# Mutating a minibinder against a bacterial carboxymuconolactone decarboxylase family protein

The target was a bacterial carboxymuconolactone decarboxylase family protein.

Target sequence: MGVPIDYVRIEPGIGQALGALHTYVRKTALDPRLLHLIDIRVSQINGCAYCLDLHCEEARRDGEAQQRLDVLAAWWETELFTPTEQAALRFAEHVTRIPTDKGTDESYAQLKELFSDQEIVQLLGAVIDINAWNRLAITTSRQPKRRNTAGS

Starting minibinder: DDDDDDDDDDDARLRDALRAILFNNDDEEANEVIEAFIDEAAYQFRFYDEEEIVYFVRYRVRQYLEENALDPDDLDSTQDEVVEIILAVYRASQ

The predicted pose of the binder on its target:
């Protein structure tokens, strides 16, 4: 369980810095649907309930199919994700687990066949972005809000 | 209809107020800075609660005023006006 510290009031600059990275990522030409999948998958790996709630809601609002969200945690076991999505998800998992997952020459070659060098750097930025927000939310014990008539 | 038209008018009023308060001009460059400021806060609108938005907006407005050499004696009233406008947008987006 994290430390309930009010970082927004104590050090608002961290949110400013991470928000600037998020804005950079959202202004790239990367497909917003792909970015949602990355945000959600990385949040599943890190166990960030707050970020999962937020980004799954965003994906559904943008038209993502519930079936794809339901099985995203096992994306490699199904053909519901395109080769481009699979390559990006594999990359996102590698970057997220970087202390223990070195990646492979084949997986990097596949990524370069499907994405330009510019897009790969943008994907890296997107993965770093969601990892940073996950760490901030988990460490400060940020909780998803209940959704009912009394809670927005 | 009423709600959509009111929302569009509120957005225009928000942009005009921010322009007057923060930039004291009405050229196209000022509009781009205003839109960037609103867009920068968009993720915080979803990630933060209302009290957190108030602190973040106050911080960003003060930083902007200091960076642009505006009179520090006017900082608090300028921040309060911007905070009220931003909170109106936040509450409407809920």
């Amino acid at each position: 369980m994290g430390v309930p510290i009010d970082y927004v009031r104590i050090e608002p600059g961290i949110g400013q810095a991470l928000g600037a990275l998020h804005t950079y990522v959202r202004k790239t030409a990367l497909d917003p649907r792909l970015l949602h999948l990355i945000d959600i998958r990385v949040s599943q790996i890190n166990g960030c309930a707050y970020c999962l709630d937020l980004h799954c809601e965003e994906a559904r609002r943008d038209g993502e199919a519930q079936q794809r969200l339901d099985v995203l945690a096992a994306w490699w076991e199904t053909e519901l994700f395109t080769p481009t999505e699979q390559a990006a998800l594999r990359f996102a998992e590698h970057v997220t687990r970087i202390p223990t997952d070195k990646g492979t020459d084949e997986s990097y070659a596949q990524l370069k066949e499907l994405f330009s060098d510019q897009e790969i750097v943008q994907l890296l930025g997107a993965v770093i972005d969601i990892n940073a927000w996950n760490r901030l939310a988990i460490t400060t014990s940020r909780q998803p809000k209940r959704r009912n008539t009394a809670g927005s | 209809d009423d709600d959509d038209d009111d929302d569009d008018d509120d957005d225009a009023r928000l942009r005009d107020a921010l322009r007057a308060i923060l930039f004291n001009n009405d050229d196209e460059e000022a509009n781009e800075v205003i839109e960037a400021f609103i867009d920068e806060a968009a993720y915080q609108f979803r990630f933060y609660d209302e009290e957190e938005i108030v602190y973040f907006v106050r911080y960003r407005v003060r930083q902007y005023l200091e960076e642009n050499a505006l009179d520090p004696d006017d900082l608090d009233s300028t921040q309060d006006e911007v905070v009220e406008i931003i909170l109106a947008v936040y509450r409407a987006s809920q």

All structures were computer models, and the effects on binding were predicted from them rather than measured.

## Binder helix 3 and the loop before it

E52->K/F56->I made the modelled interaction far weaker than in the starting design. On helix 3, E52 had formed a salt bridge with target R142 and rested against target V8, close to the target's acidic D6, while F56 had leaned on target Q16. The mutant could not be placed reliably. A lysine facing an arginine is a plausible problem, but the loss of the aromatic ring may also have mattered.

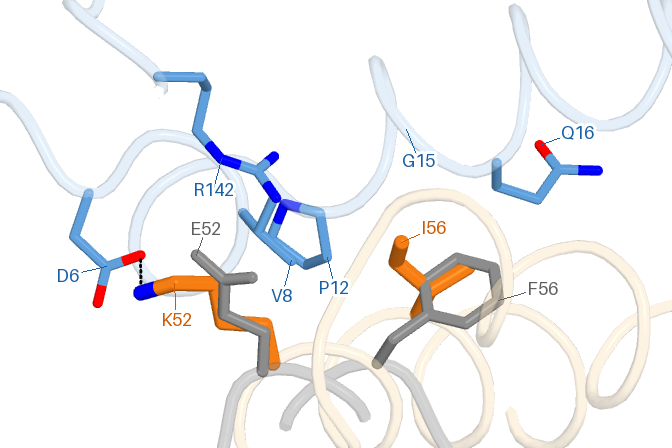
E52->K/F56->I near target D6, V8, Q16 and R142, with old side chains in gray, new ones in orange and target residues in blue. Throughout, dashed lines are the polar contacts of just the one model drawn; the description keeps to bonds found in a majority of the models.

Y48->R/Q63->V was strongly disfavored by the calculation. The binder's loop residue Y48 had covered target Y7 and V8, and its Q63 had hydrogen-bonded to target Q16. No dependable binding mode emerged, so I can only infer the cause: a charge brought to a nonpolar patch, a lost hydrogen bond, or both.

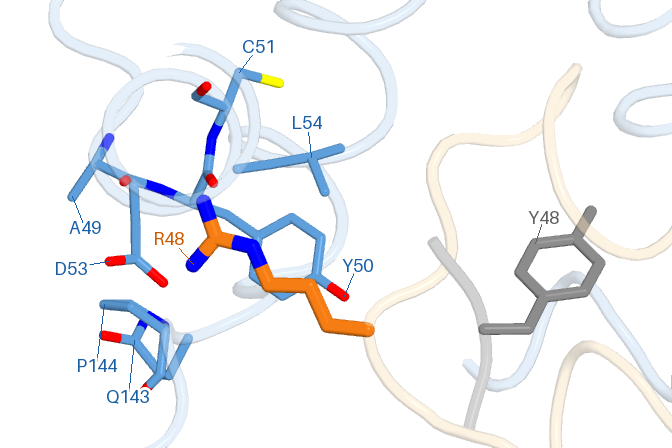
Y48->R, overlaid on the earlier design's pose, with target Y50, C51, D53 and L54.

With E52->W/R60->A, predicted binding fell sharply. Tryptophan could not replace the salt bridge to target R142, and alanine lacked the reach that had let binder R60 lie against target Q16. Either loss could have contributed, though the mutant's position was too uncertain to tell.

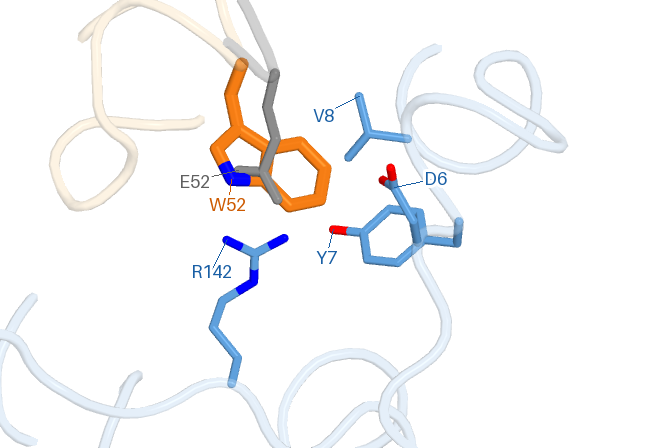
E52->W, overlaid on the earlier design's pose, with target D6, Y7, V8 and R142.

Y48->L/R60->N also left the modelled interaction much weaker, with no trustworthy pose. Leucine kept the loop position hydrophobic, but may have been a poor substitute for a flat ring against target Y7 and V8. Shortening binder R60, which had touched target Q16, was another possible cause.

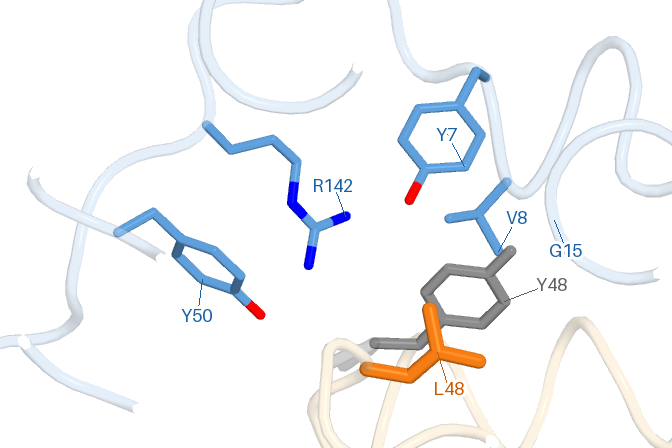
Y48->L with target Y7, V8, Y50 and R142.

Q63->I, made alone, was heavily disfavored by the calculation. Isoleucine has no side-chain amide to hydrogen-bond with target Q16, which suggests that this polar contact mattered, although the mutant's own contacts could not be established. The starting sequence remained the best design so far.

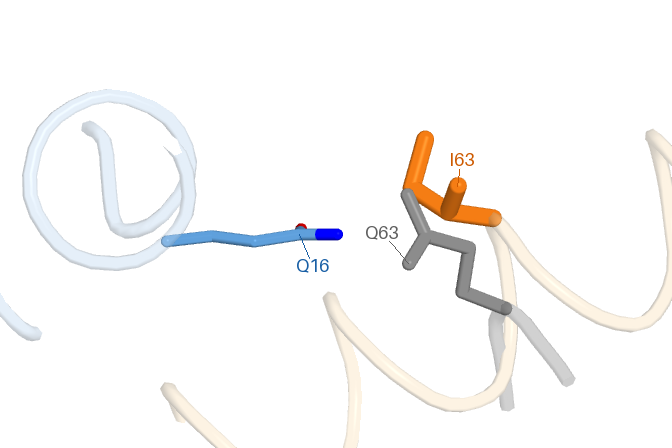
Q63->I beside target Q16.

## Binder helix 2 and the adjoining loop

Y43->D/Q94->R weakened the modelled interaction. On helix 2, Y43 had nestled against target H22, H55 and W133 and hydrogen-bonded to H55. Aspartate traded all this for a salt bridge with target R26, while binder R46 and F47 lost their packing against target E58 and R142, respectively. Binder residue 94 made no lasting contact in either form, so the missing ring was the likelier cause.

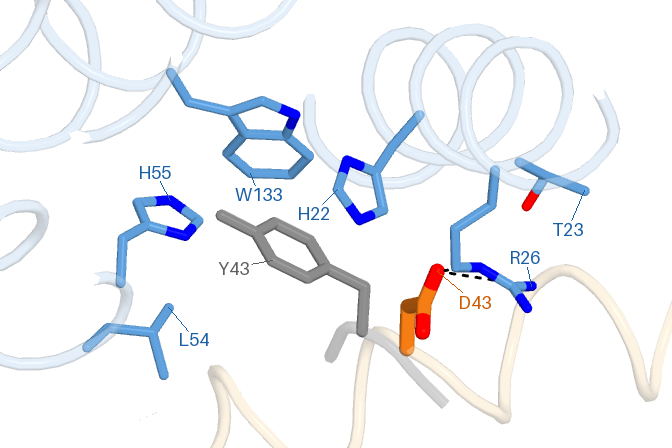
Y43->D among target H22, R26, H55 and W133.

E40->D/F47->Y left predicted binding about the same. Binder residue 40 only grazed the target before and after. Like phenylalanine, the new tyrosine touched target W133 and made backbone hydrogen bonds to target Y50 and R142. It also reached target H22 and L54 and hydrogen-bonded to H55, but binder Y43 lost its hold on H55 and W133. Gains and losses may have cancelled, and the mutations were not kept.

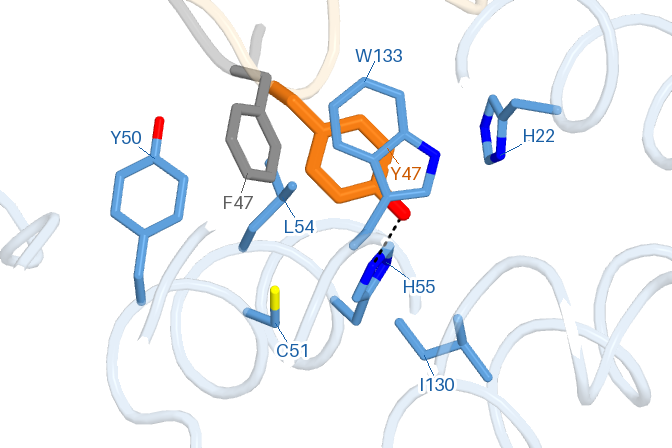
F47->Y with target H22, Y50, L54, H55 and W133.

The calculation was essentially indifferent to Y48->F. Phenylalanine covered target Y7 and V8 as tyrosine had, suggesting that the hydroxyl was dispensable. Nearby, binder Y43 shifted from target H22 and H55 to R26. The best design so far did not change.

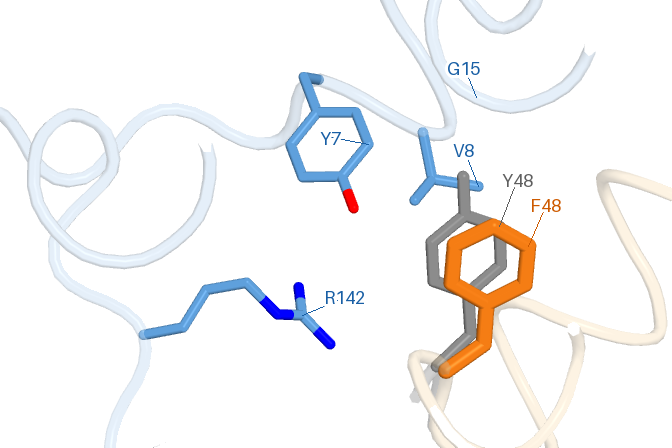
Y48->F beside target Y7, V8, G15 and R142.

F47->E/Q63->S gave a weaker modelled interaction. Binder F47 had sat against target Y50, W133 and R142, largely aromatic surroundings that probably suited a carboxylate poorly. Serine may also have been too short to reach target Q16. Without a reliable pose, neither explanation could be checked.

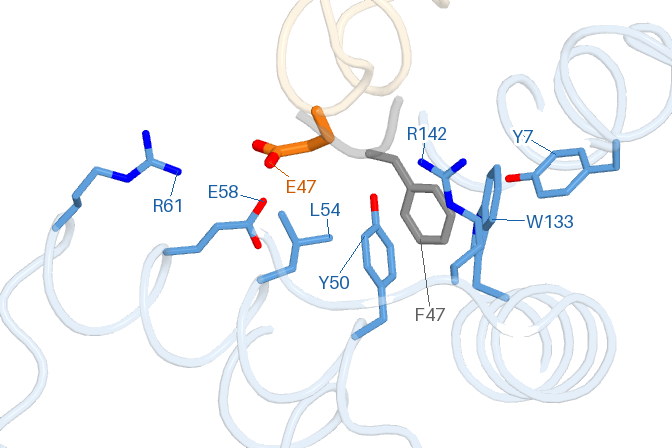
F47->E with target Y50, L54, E58, W133 and R142.

E40->M made the modelled interaction far stronger and became the best design so far. The direct contacts did not explain this: glutamate had only brushed target Q16 and T23, and methionine made no persistent contact. Binder Y43 moved from target H22 and H55 onto T23, R26 and K27, so the effect may have been indirect. However, partly similar shifts had accompanied the neutral mutants.

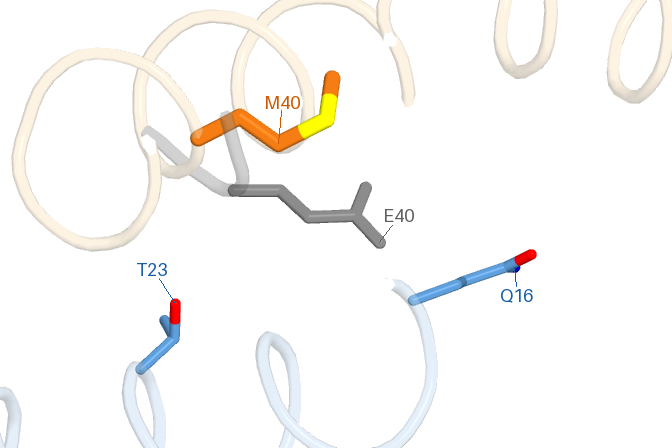
E40->M near target Q16 and T23.

## Both sides of the turn between binder helices 2 and 3

Added to the M40 design, F47->I/Y59->V was disfavored by the calculation. In this background, binder F47 lay against target H22, L54 and W133. Isoleucine kept the backbone hydrogen bonds, but of those three residues it touched only W133. On helix 3, valine retained the contact with target P12 and lost tyrosine's hydrogen bond to target Q16. Both smaller side chains gave something up, so either could have been responsible.

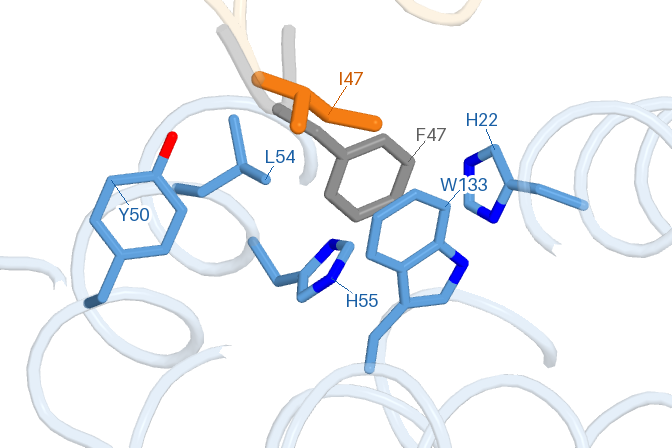
F47->I with target H22, Y50, L54, H55 and W133.

E51->Q reduced predicted binding. This helix 3 glutamate had only skimmed target R9, and glutamine made no stable contact. Binder Y55 also lost its packing against target V8 and its hydrogen bond to the R9 backbone. A negative charge near that arginine may have helped position the helix even without a salt bridge.

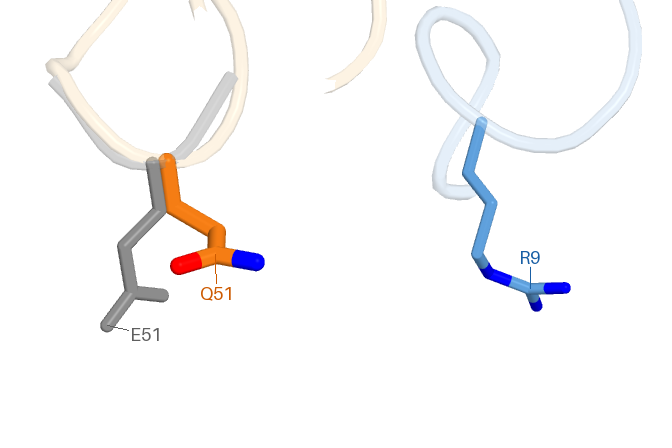
E51->Q near target R9.

F47->R/Y48->F was favored by the calculation, and both mutations joined M40 in the best design so far. Arginine preserved the backbone hydrogen bonds to target Y50 and R142, lay against target L54 and W133, and added a hydrogen bond to target H55. Its long aliphatic stem and polar tip plausibly suited this mixed pocket. Binder F48 touched target V8 and W133, where tyrosine had touched Y7 and V8.

Other contacts rearranged too, with binder R46 exchanging its packing against target L54 for R61. The earlier neutral result for Y48->F pointed toward the arginine, but it came from a different background, so the gain belongs to the pair.

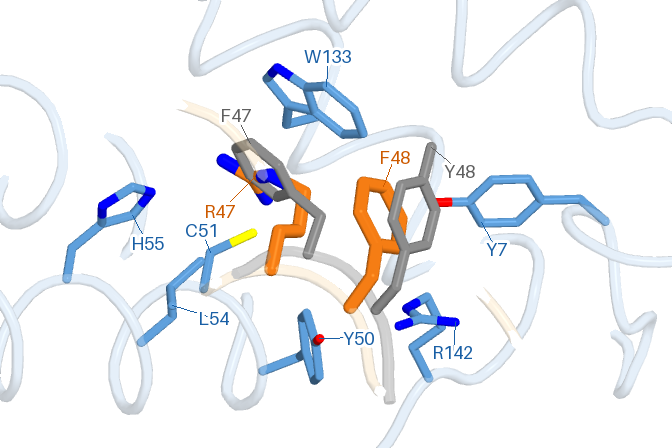
F47->R/Y48->F with target Y7, Y50, L54, H55, W133 and R142.

## Binder helix 3 opposite target V8, R9 and P12

After Y55->R, the modelled interaction was far weaker than in the best design so far. Arginine still lay against target V8 and R9, as tyrosine had, but it placed a positive charge beside R9. Repulsion was the likely reason, consistent with the cost of neutralizing binder E51 nearby.

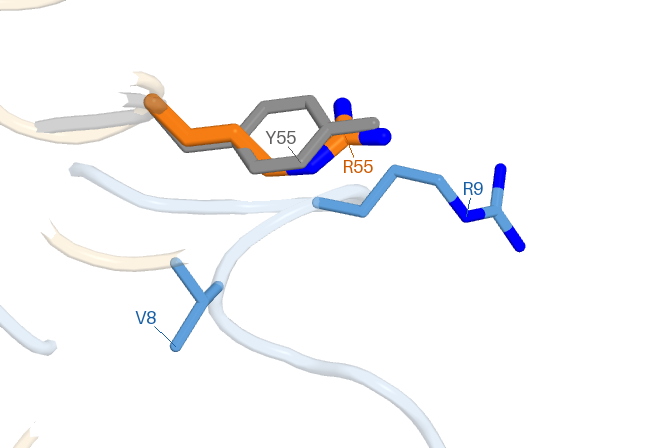
Y55->R beside target V8 and R9.

Y55->I/F56->L strengthened the modelled interaction, and both mutations were kept. Isoleucine held on to target V8 and R9 and added P12, without bringing a charge. Leucine retained phenylalanine's contacts with target V8 and P12 but no longer reached G15. The two aliphatic side chains may have fitted this surface more snugly than two rings, though neither was tested alone.

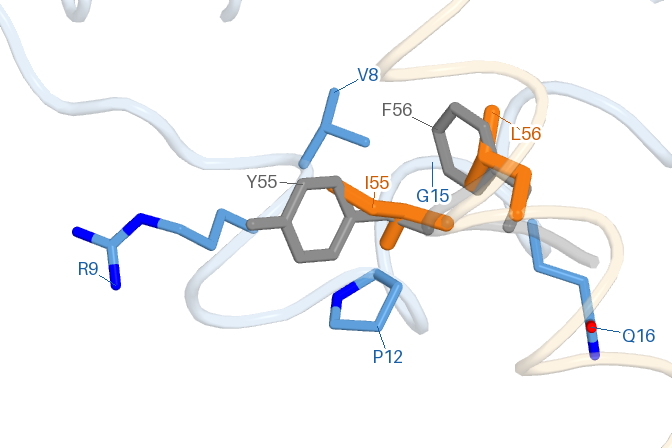
Y55->I/F56->L with target V8, R9, P12, G15 and Q16.

## What this target wants from a binder

The best design overall carried E40->M/F47->R/Y48->F/Y55->I/F56->L. Its interface was modelled with confidence, and its predicted interaction was far stronger than that of the starting design.

Final sequence: DDDDDDDDDDDARLRDALRAILFNNDDEEANEVIEAFIDMAAYQFRRFDEEEIVILVRYRVRQYLEENALDPDDLDSTQDEVVEIILAVYRASQ

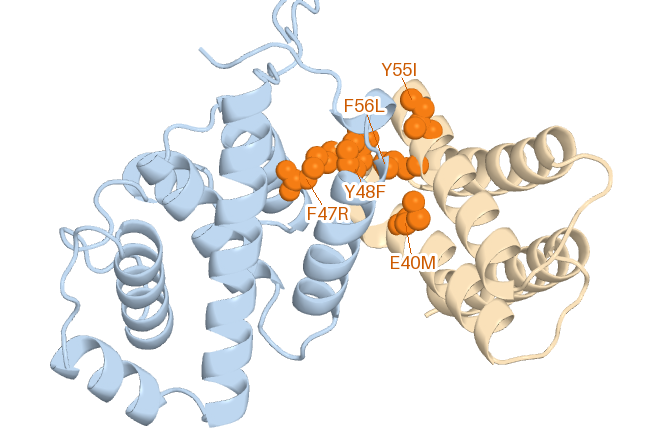
The final complex, with the target in pale blue, the binder in pale orange and the side chains that differ from the start as orange spheres.

Around the turn, the predictions favored a binder whose residue 47 made backbone hydrogen bonds to target Y50 and R142 and had enough side chain to reach target L54 and W133. Phenylalanine, tyrosine and arginine all managed this, and arginine paired with F48 did best. At binder position 48, either phenylalanine or tyrosine served against target V8.

Along binder helix 2, the calculation strongly preferred methionine to glutamate at 40, for reasons the contacts left unclear. In the final model, Y43 lay on target T23, R26 and K27. Binder D39 and R46 formed salt bridges with target K27 and E58, and binder Q44 hydrogen-bonded to target G19 and T23, but these three positions were never varied.

Along binder helix 3, the predictions favored aliphatic residues at 55 and 56 against target V8 and P12, and glutamates at 51 and 52 near target R9 and R142. They also favored keeping Y59 over target P12, G13 and Q16, with Q63 hydrogen-bonded to that same glutamine.

The clearest things to avoid, judging by predictions for single mutations, were a positive charge at binder position 55, loss of the acid at 51, and a branched hydrophobic residue at 63. Acids at 43 or 47, nonaromatic residues at 48, replacement of E52, and shorter side chains at 47, 59 or 60 were also disfavored, but only in double mutants, so those warnings are less certain.